User: A phenylalanine set among glycines in a loop is the most distinctive residue of this site, on an MmcB-related DNA repair protein from Pseudomonadota.

Target: MDVIIELAPSRPETTLAVTRGAARLLVDLGYAPLAEVTLPNGRRADLMALGPKGDVLIVEVKSGLEDFRVDRKWGDYAPFCDAFYFAVAPSFPDGILPEDPGLLVADGFGGAVVREAPLTPLAPARRKALTLAFGRLAAWRAAGVNAERLSL

Starting minibinder: SRREAIRALLREIENAKNLREIREILRRFAASHPLDPEVTHDLLLMIKVVERFLKHHGGNGSRALRSLKRFIRNAIESLIREQ

Folding the sequences together gives this model.
Amino acid sequence: MDVIIELAPSRPETTLAVTRGAARLLVDLGYAPLAEVTLPNGRRADLMALGPKGDVLIVEVKSGLEDFRVDRKWGDYAPFCDAFYFAVAPSFPDGILPEDPGLLVADGFGGAVVREAPLTPLAPARRKALTLAFGRLAAWRAAGVNAERLSL
Amino acid sequence: SRREAIRALLREIENAKNLREIREILRRFAASHPLDPEVTHDLLLMIKVVERFLKHHGGNGSRALRSLKRFIRNAIESLIREQ
Repeated sequence: MDVIIELAPSRPETTLAVTRGAARLLVDLGYAPLAEVTLPNGRRADLMALGPKGDVLIVEVKSGLEDFRVDRKWGDYAPFCDAFYFAVAPSFPDGILPEDPGLLVADGFGGAVVREAPLTPLAPARRKALTLAFGRLAAWRAAGVNAERLSL
Repeated sequence: SRREAIRALLREIENAKNLREIREILRRFAASHPLDPEVTHDLLLMIKVVERFLKHHGGNGSRALRSLKRFIRNAIESLIREQ
């Protein structure tokens, strides 16, 4: 008699699954996402995505109630994106997250935009620097380099 | 068959005109079909997502409707593929 998972959810809702579903949603919307990006201020974005017009999104995945205590720190992402989203599993409770940011729902198969994020456009010089750093990080990862940090 | 019922559900979702119709379609399907616990669980999660959209949009918004339909379609299609 092996390990019994009697009625595991058929749709995965783990942090990894939500991240994958959010990334697939971003691709469907025309964005190119990178996971686990360390920003110059030391914060780690769960997803950072570059759009076809140079707009930059950051997505923070929230999977449990202990993540609630970090809502004050989401402002640390603002200097590095035009729009900020939280992404949650379908089962995540209402009323925990701030209402200012955008909101995505996602599982292991995809996602949906629940609330559009307000835009806070990056200054042109910051956009240029972030776009170059994003492209370099993507190229390093594609070359097999284990890199996480944006090089501004 | 179960596959036929799920394909009919997909068509109803695609034809829905608003968020409230999607909720009612999912509720009726859950109430009227013999239930596999896995399918029941997924339907309840889908309904919870629809209710979240209704809370944020009040039933209005063509962009919200399109976004929700895409999510629900993917969720329903995964039920077929997992067989």

How do they meet?

Model: Every structure and effect on binding here comes from computation, not measurement. The binder's third and fourth helices lie across the target's Val105 and its strand from Gly111 to Arg115. Around these, target loops present Pro90, the acidic Asp94, Asp107 and Glu116, and that phenylalanine, Phe109. Each candidate is compared with the parent, the best design so far.

User: What does Phe71→Gln/Ser78→Leu do in helix 4?

Model: It ranks far worse. In the parent, Phe71 lies against target Asp107 and Gly110 through Ala112, while Ser78 hydrogen-bonds to target Arg11 and touches Phe109. The candidate cannot be placed reliably. Losing the ring over the glycines is a plausible cause, but neither change is isolated.

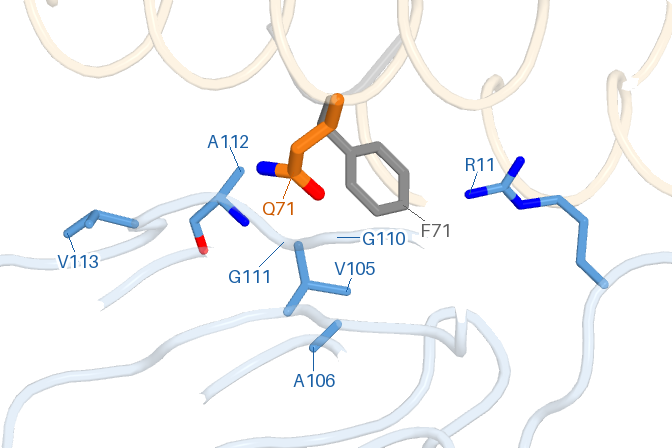
Phe71→Gln laid onto the parent's pose, with the old side chain gray, the new one orange, and target residues, including Gly110 through Val113, blue. Here and below, any dashes link polar atoms that lie close in one sampled model; a bond that most other predictions lack is treated as absent in the text.

User: And His56→Glu/Glu82→Asp?

Model: This pair is predicted to boost binding and becomes the parent. In helix 3, His56 hydrogen-bonds to target Arg115; Glu56 makes that a salt bridge and still rests against Val114. Binder position 82, in helix 4, only grazes the target either way, and His41 loses contact with target Pro9. The charge pairing is the likelier source of the gain.

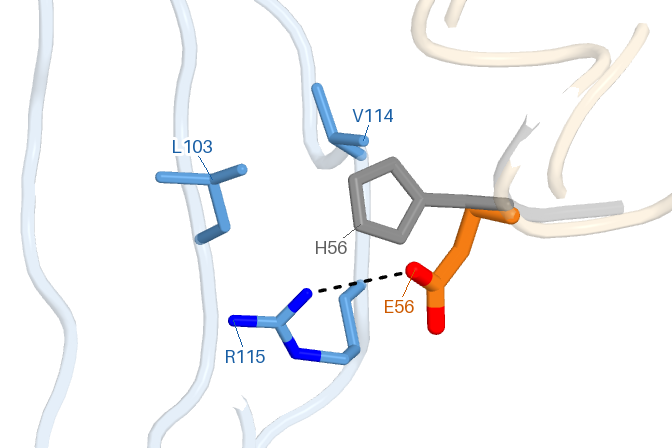
His56→Glu beside target Leu103, Val114 and Arg115.

User: How does Lys48→Ala/Arg70→Val fare?

Model: It is expected to hurt. Lys48, in helix 3, leans on target Ser91, whereas alanine hardly reaches Pro90. In helix 4, Arg70 brushes target Asp28 and Leu29, and valine makes no lasting contact. Reach or positive charge may matter at these edges.

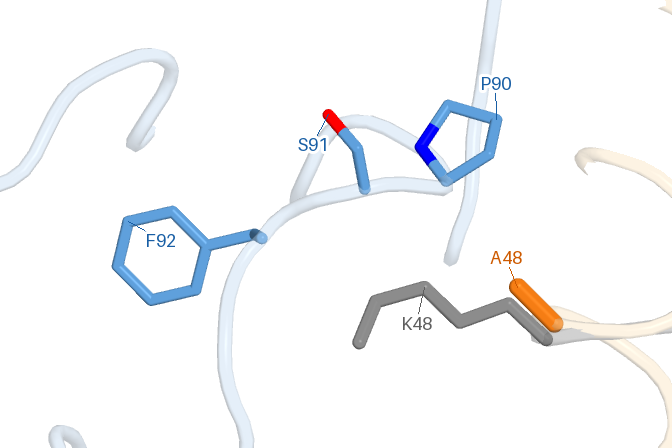
Lys48→Ala near target Pro90, Ser91 and Phe92.

User: What about Asp42→Ala/Asn74→Tyr, in helices 3 and 4?

Model: That candidate ranks worse. Alanine gives up Asp42's faint contact with target Ser10 and Arg11. Asn74 only skims target Arg11 and Phe109, while tyrosine hydrogen-bonds to Asp28. A new hydrogen bond evidently does not guarantee a better design.

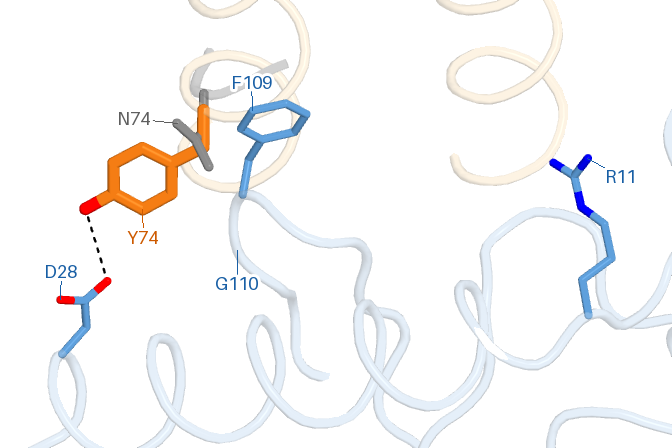
Asn74→Tyr among target Arg11, Asp28, Phe109 and Gly110.

User: And Asp42→Asn alone?

Model: It is predicted to destabilize the complex severely. The binder adopts a different pose, with Asn42 against target Leu7 instead of near Ser10 and Arg11. The aspartate's charge may help orient this parent near the arginine, though such faint contacts hardly explain so large an effect.

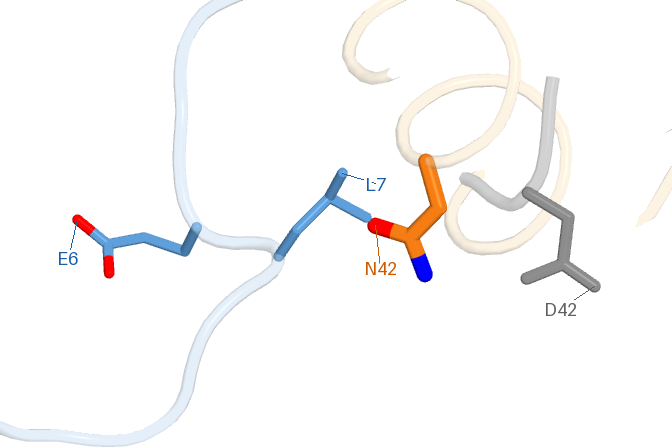
Asp42→Asn near target Glu6 and Leu7, with the parent laid onto the new pose.

User: What happens with His41→Asn/Arg63→Asp?

Model: Binding is predicted to diminish sharply, and no dependable pose emerges. In the parent, His41 in helix 3 scarcely meets target Ser10, but Arg63 in helix 4 forms a salt bridge with target Glu116. Aspartate would set acid against acid, which is probably the larger problem.

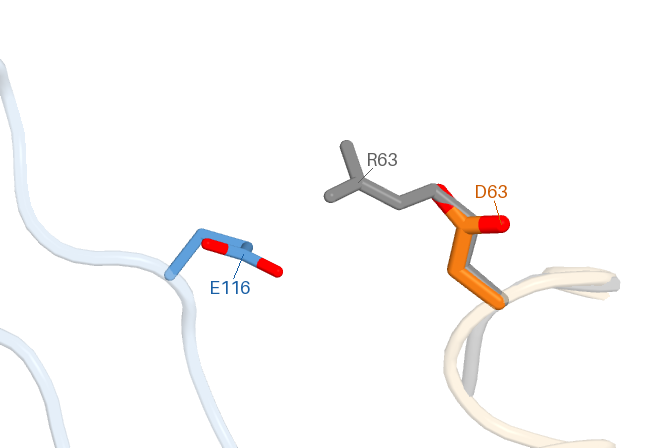
Arg63→Asp laid onto the parent's pose beside target Glu116.

User: How about Arg52→Ile/Glu56→Trp, both in helix 3?

Model: Together they rank far worse. Arg52 bridges to target Asp94, hydrogen-bonds to the Phe92 backbone and lies along Val114. Isoleucine offers only nonpolar contact with target Pro90 and Val114, and Trp56 covers Val114 and Arg115 without a salt bridge. Binder Leu45 and Lys48 also lose their contacts at target Pro90 and Ser91. Hydrophobic bulk seems a poor substitute for these polar pairings.

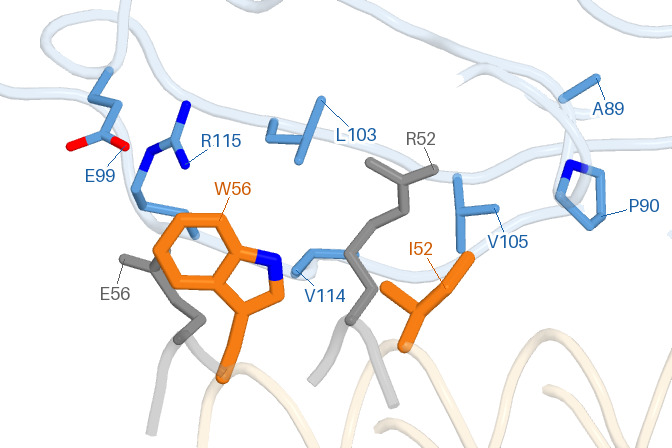
Arg52→Ile/Glu56→Trp with target residues including Pro90, Val114 and Arg115.

User: What does Arg63→Lys/Asp82→Ala do?

Model: It ranks about the same, so the parent stays. Lysine keeps the salt bridge to target Glu116, suggesting that either positive side chain serves. Ala82 drops a marginal contact with target Ala8 and Pro9, and a backbone hydrogen bond appears between binder Asn74 and target Arg11.

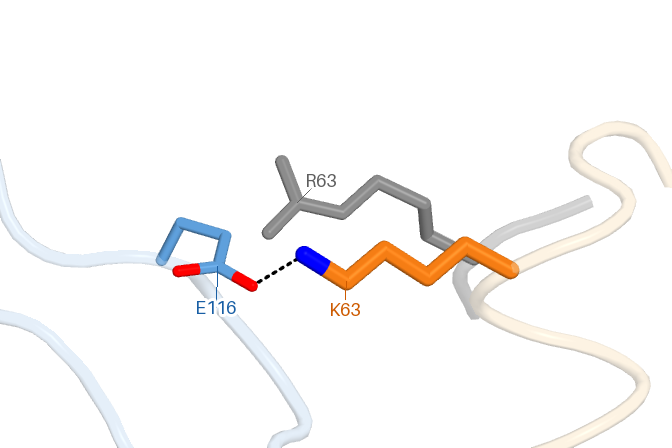
Arg63→Lys next to target Glu116.

User: And Arg52→Glu/Ser67→Gln?

Model: These are expected to hurt badly, leaving the binder's placement uncertain. Glutamate would face target Asp94 with a like charge and cannot donate arginine's hydrogen bond to the Phe92 backbone. The parent's Ser67, in helix 4, bonds to the backbone of target Val113, which glutamine could also do, so suspicion falls mainly on the charge reversal.

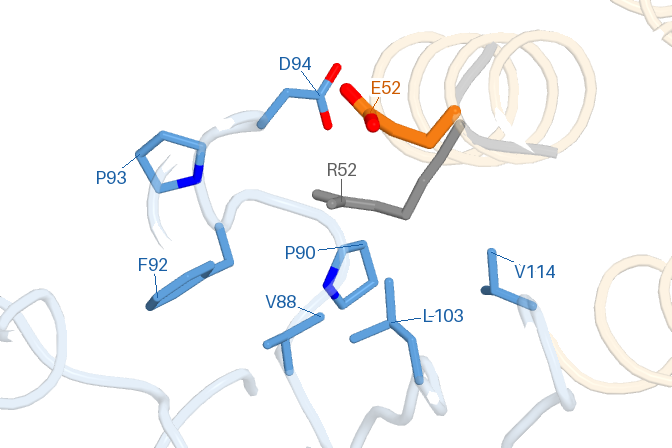
Arg52→Glu laid onto the parent's pose near target Phe92, Asp94 and Val114.

User: What about Asp42→Trp/Phe71→Tyr?

Model: This candidate is predicted to stabilize the complex, and both changes carry forward. Where Asp42 hardly engages the target, Trp42 rests on its Phe109. Tyr71 keeps the ring's contacts, adds target Phe109 and hydrogen-bonds to Asp107. Binder Ala75 meets Phe109 too. Covering that aromatic ring may more than repay the loss of the aspartate, though the credit cannot be divided between the changes.

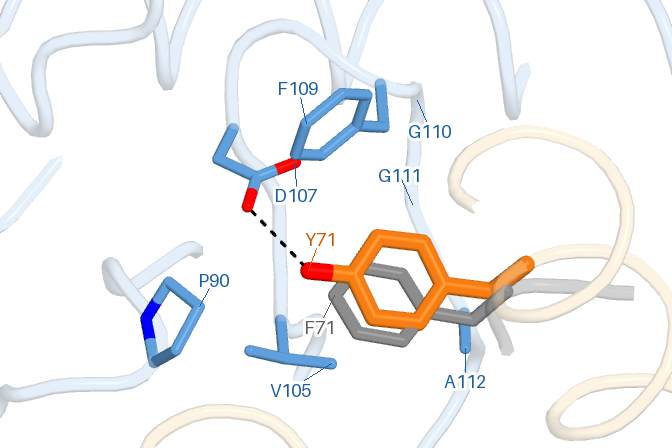
Phe71→Tyr with target residues including Asp107, Phe109 and Gly110.

User: How does Ile6→Leu fare, over in helix 1?

Model: It ranks better and becomes the parent. Neither side chain has a persistent target contact, but binder Leu79, in helix 4, now settles against target Phe109. A subtle repacking of the helices could be responsible; the contacts at position 6 do not explain it.

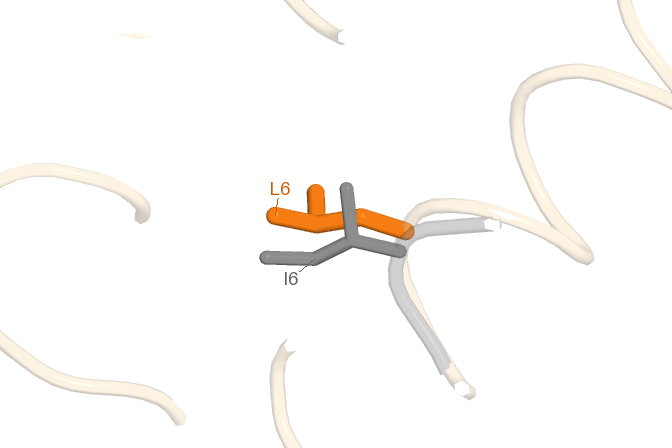
Ile6→Leu, with no target residue close enough to draw.

User: And Asn18→Asp, in a binder loop?

Model: Predicted binding is essentially unchanged, and the parent keeps Asn18. Neither residue engages the target, so the added charge presumably has little to act on.

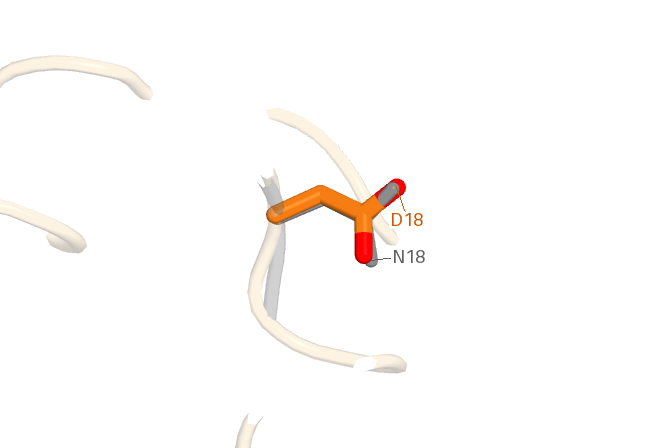
Asn18→Asp, with no target residue within drawing range.

User: What does Ser67→Gln/Tyr71→Phe do?

Model: It is predicted to diminish binding. Gln67 retains the hydrogen bond to the backbone of target Val113 and also presses against that residue. Phe71 still covers the glycines but cannot hydrogen-bond to target Asp107, and it loses Phe109, as do binder Trp42 and Leu79. This suggests the tyrosine hydroxyl helps organize the cluster, although glutamine may share the blame.

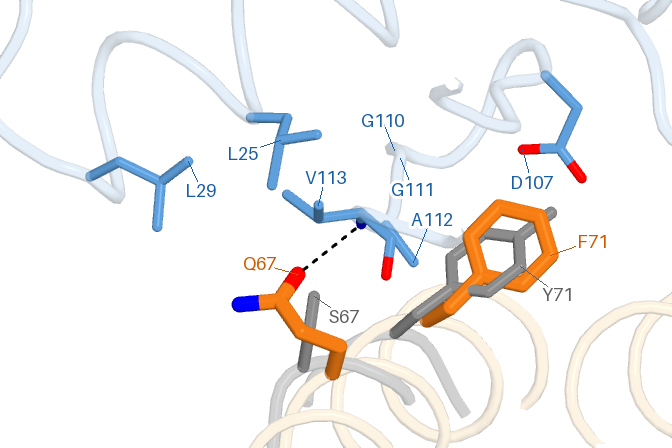
Ser67→Gln/Tyr71→Phe with target residues including Asp107, Gly111 and Val113.

User: How about Arg63→Lys/Asn74→Phe?

Model: That is expected neither to help nor to hurt, and it is not kept. Lysine again pairs with target Glu116. Asn74 grazes target Arg24 and Phe109, and phenylalanine likewise only grazes Asp28 and Phe109, while binder Tyr71 loses its Phe109 contact. The extra ring seems to find no snug seat.

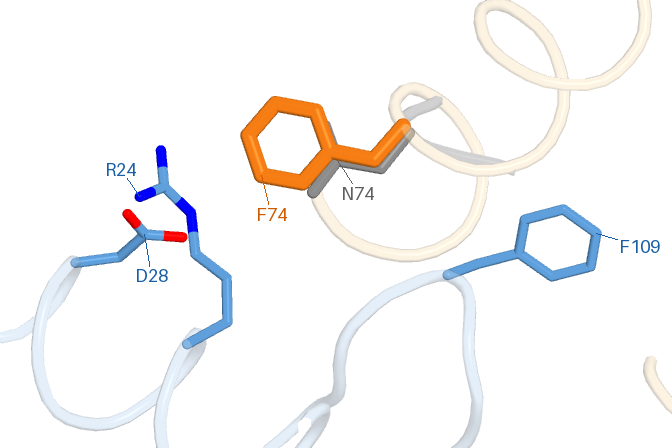
Asn74→Phe near target Arg24, Asp28 and Phe109.

User: And Glu56→Arg/Arg70→Glu?

Model: The pair ranks worse. Arg56 still lies against target Arg115, but like charges replace the salt bridge. Glu70 loses the arginine's light contact with target Asp28 and Leu29. Either reversal could contribute, with repulsion at Arg115 the more visible problem.

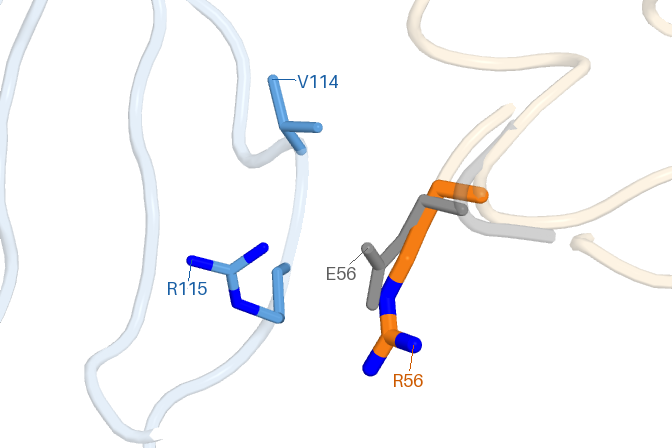
Glu56→Arg beside target Val114 and Arg115.

User: What happens with Phe53→Met, in helix 3?

Model: It ranks level with the parent, which stays. Phe53 spans target Ala112 through Val114, while methionine reaches only Val114, and binder Leu79 loses target Phe109. New contacts may compensate: binder Arg52 presses on target Asp94, and binder Arg63 touches target Leu29 and hydrogen-bonds to Tyr85.

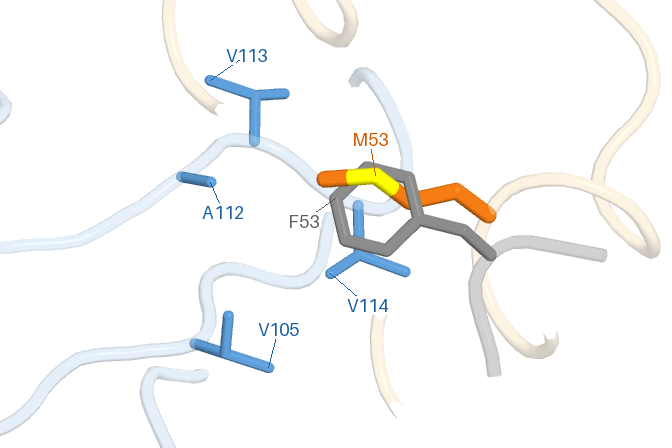
Phe53→Met with target Val105, Ala112, Val113 and Val114.

User: Which design is best overall, and what does this target want?

Model: The best carries Ile6→Leu/Asp42→Trp/His56→Glu/Phe71→Tyr/Glu82→Asp. It ranks far better than the start and has a confidently predicted interface.

Final design: SRREALRALLREIENAKNLREIREILRRFAASHPLDPEVTHWLLLMIKVVERFLKEHGGNGSRALRSLKRYIRNAIESLIRDQ

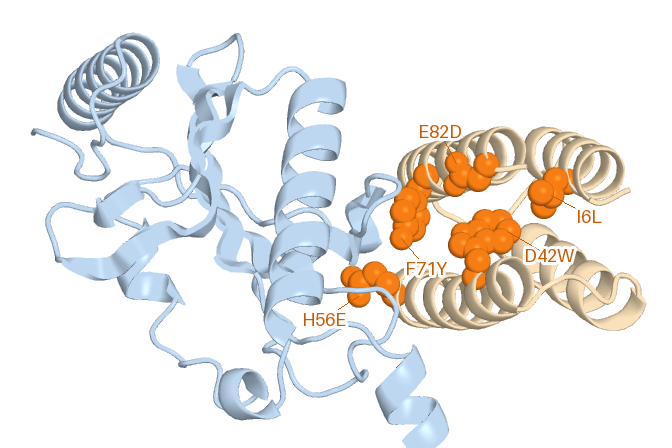
The final complex, with the target pale blue, the binder pale orange, and side chains that differ from the start as orange spheres.

The predictions favor a nonpolar center bordered by matched charges. Binder Tyr71 covers the target's glycines and hydrogen-bonds to Asp107, joining binder Trp42, Ala75, Ser78 and Leu79 around target Phe109. Binder Leu45, Met46 and Val49 cover target Pro90, and position 53 accepts phenylalanine or methionine against Val114. Binder His57 and Ser67 hydrogen-bond to the target strand's backbone. Away from the interface, leucine is favored over isoleucine at binder position 6.

At the border, the predictions favor Arg52 facing target Asp94, Glu56 facing target Arg115, and arginine or lysine at 63 facing target Glu116. They disfavor candidates that reverse those charges, trade the pair at 52 and 56 for hydrophobic bulk, shorten Lys48 and Arg70 together, put alanine or asparagine at 42, or strip the ring or hydroxyl from 71. Most of these lessons come from paired changes, so each residue's share remains an inference.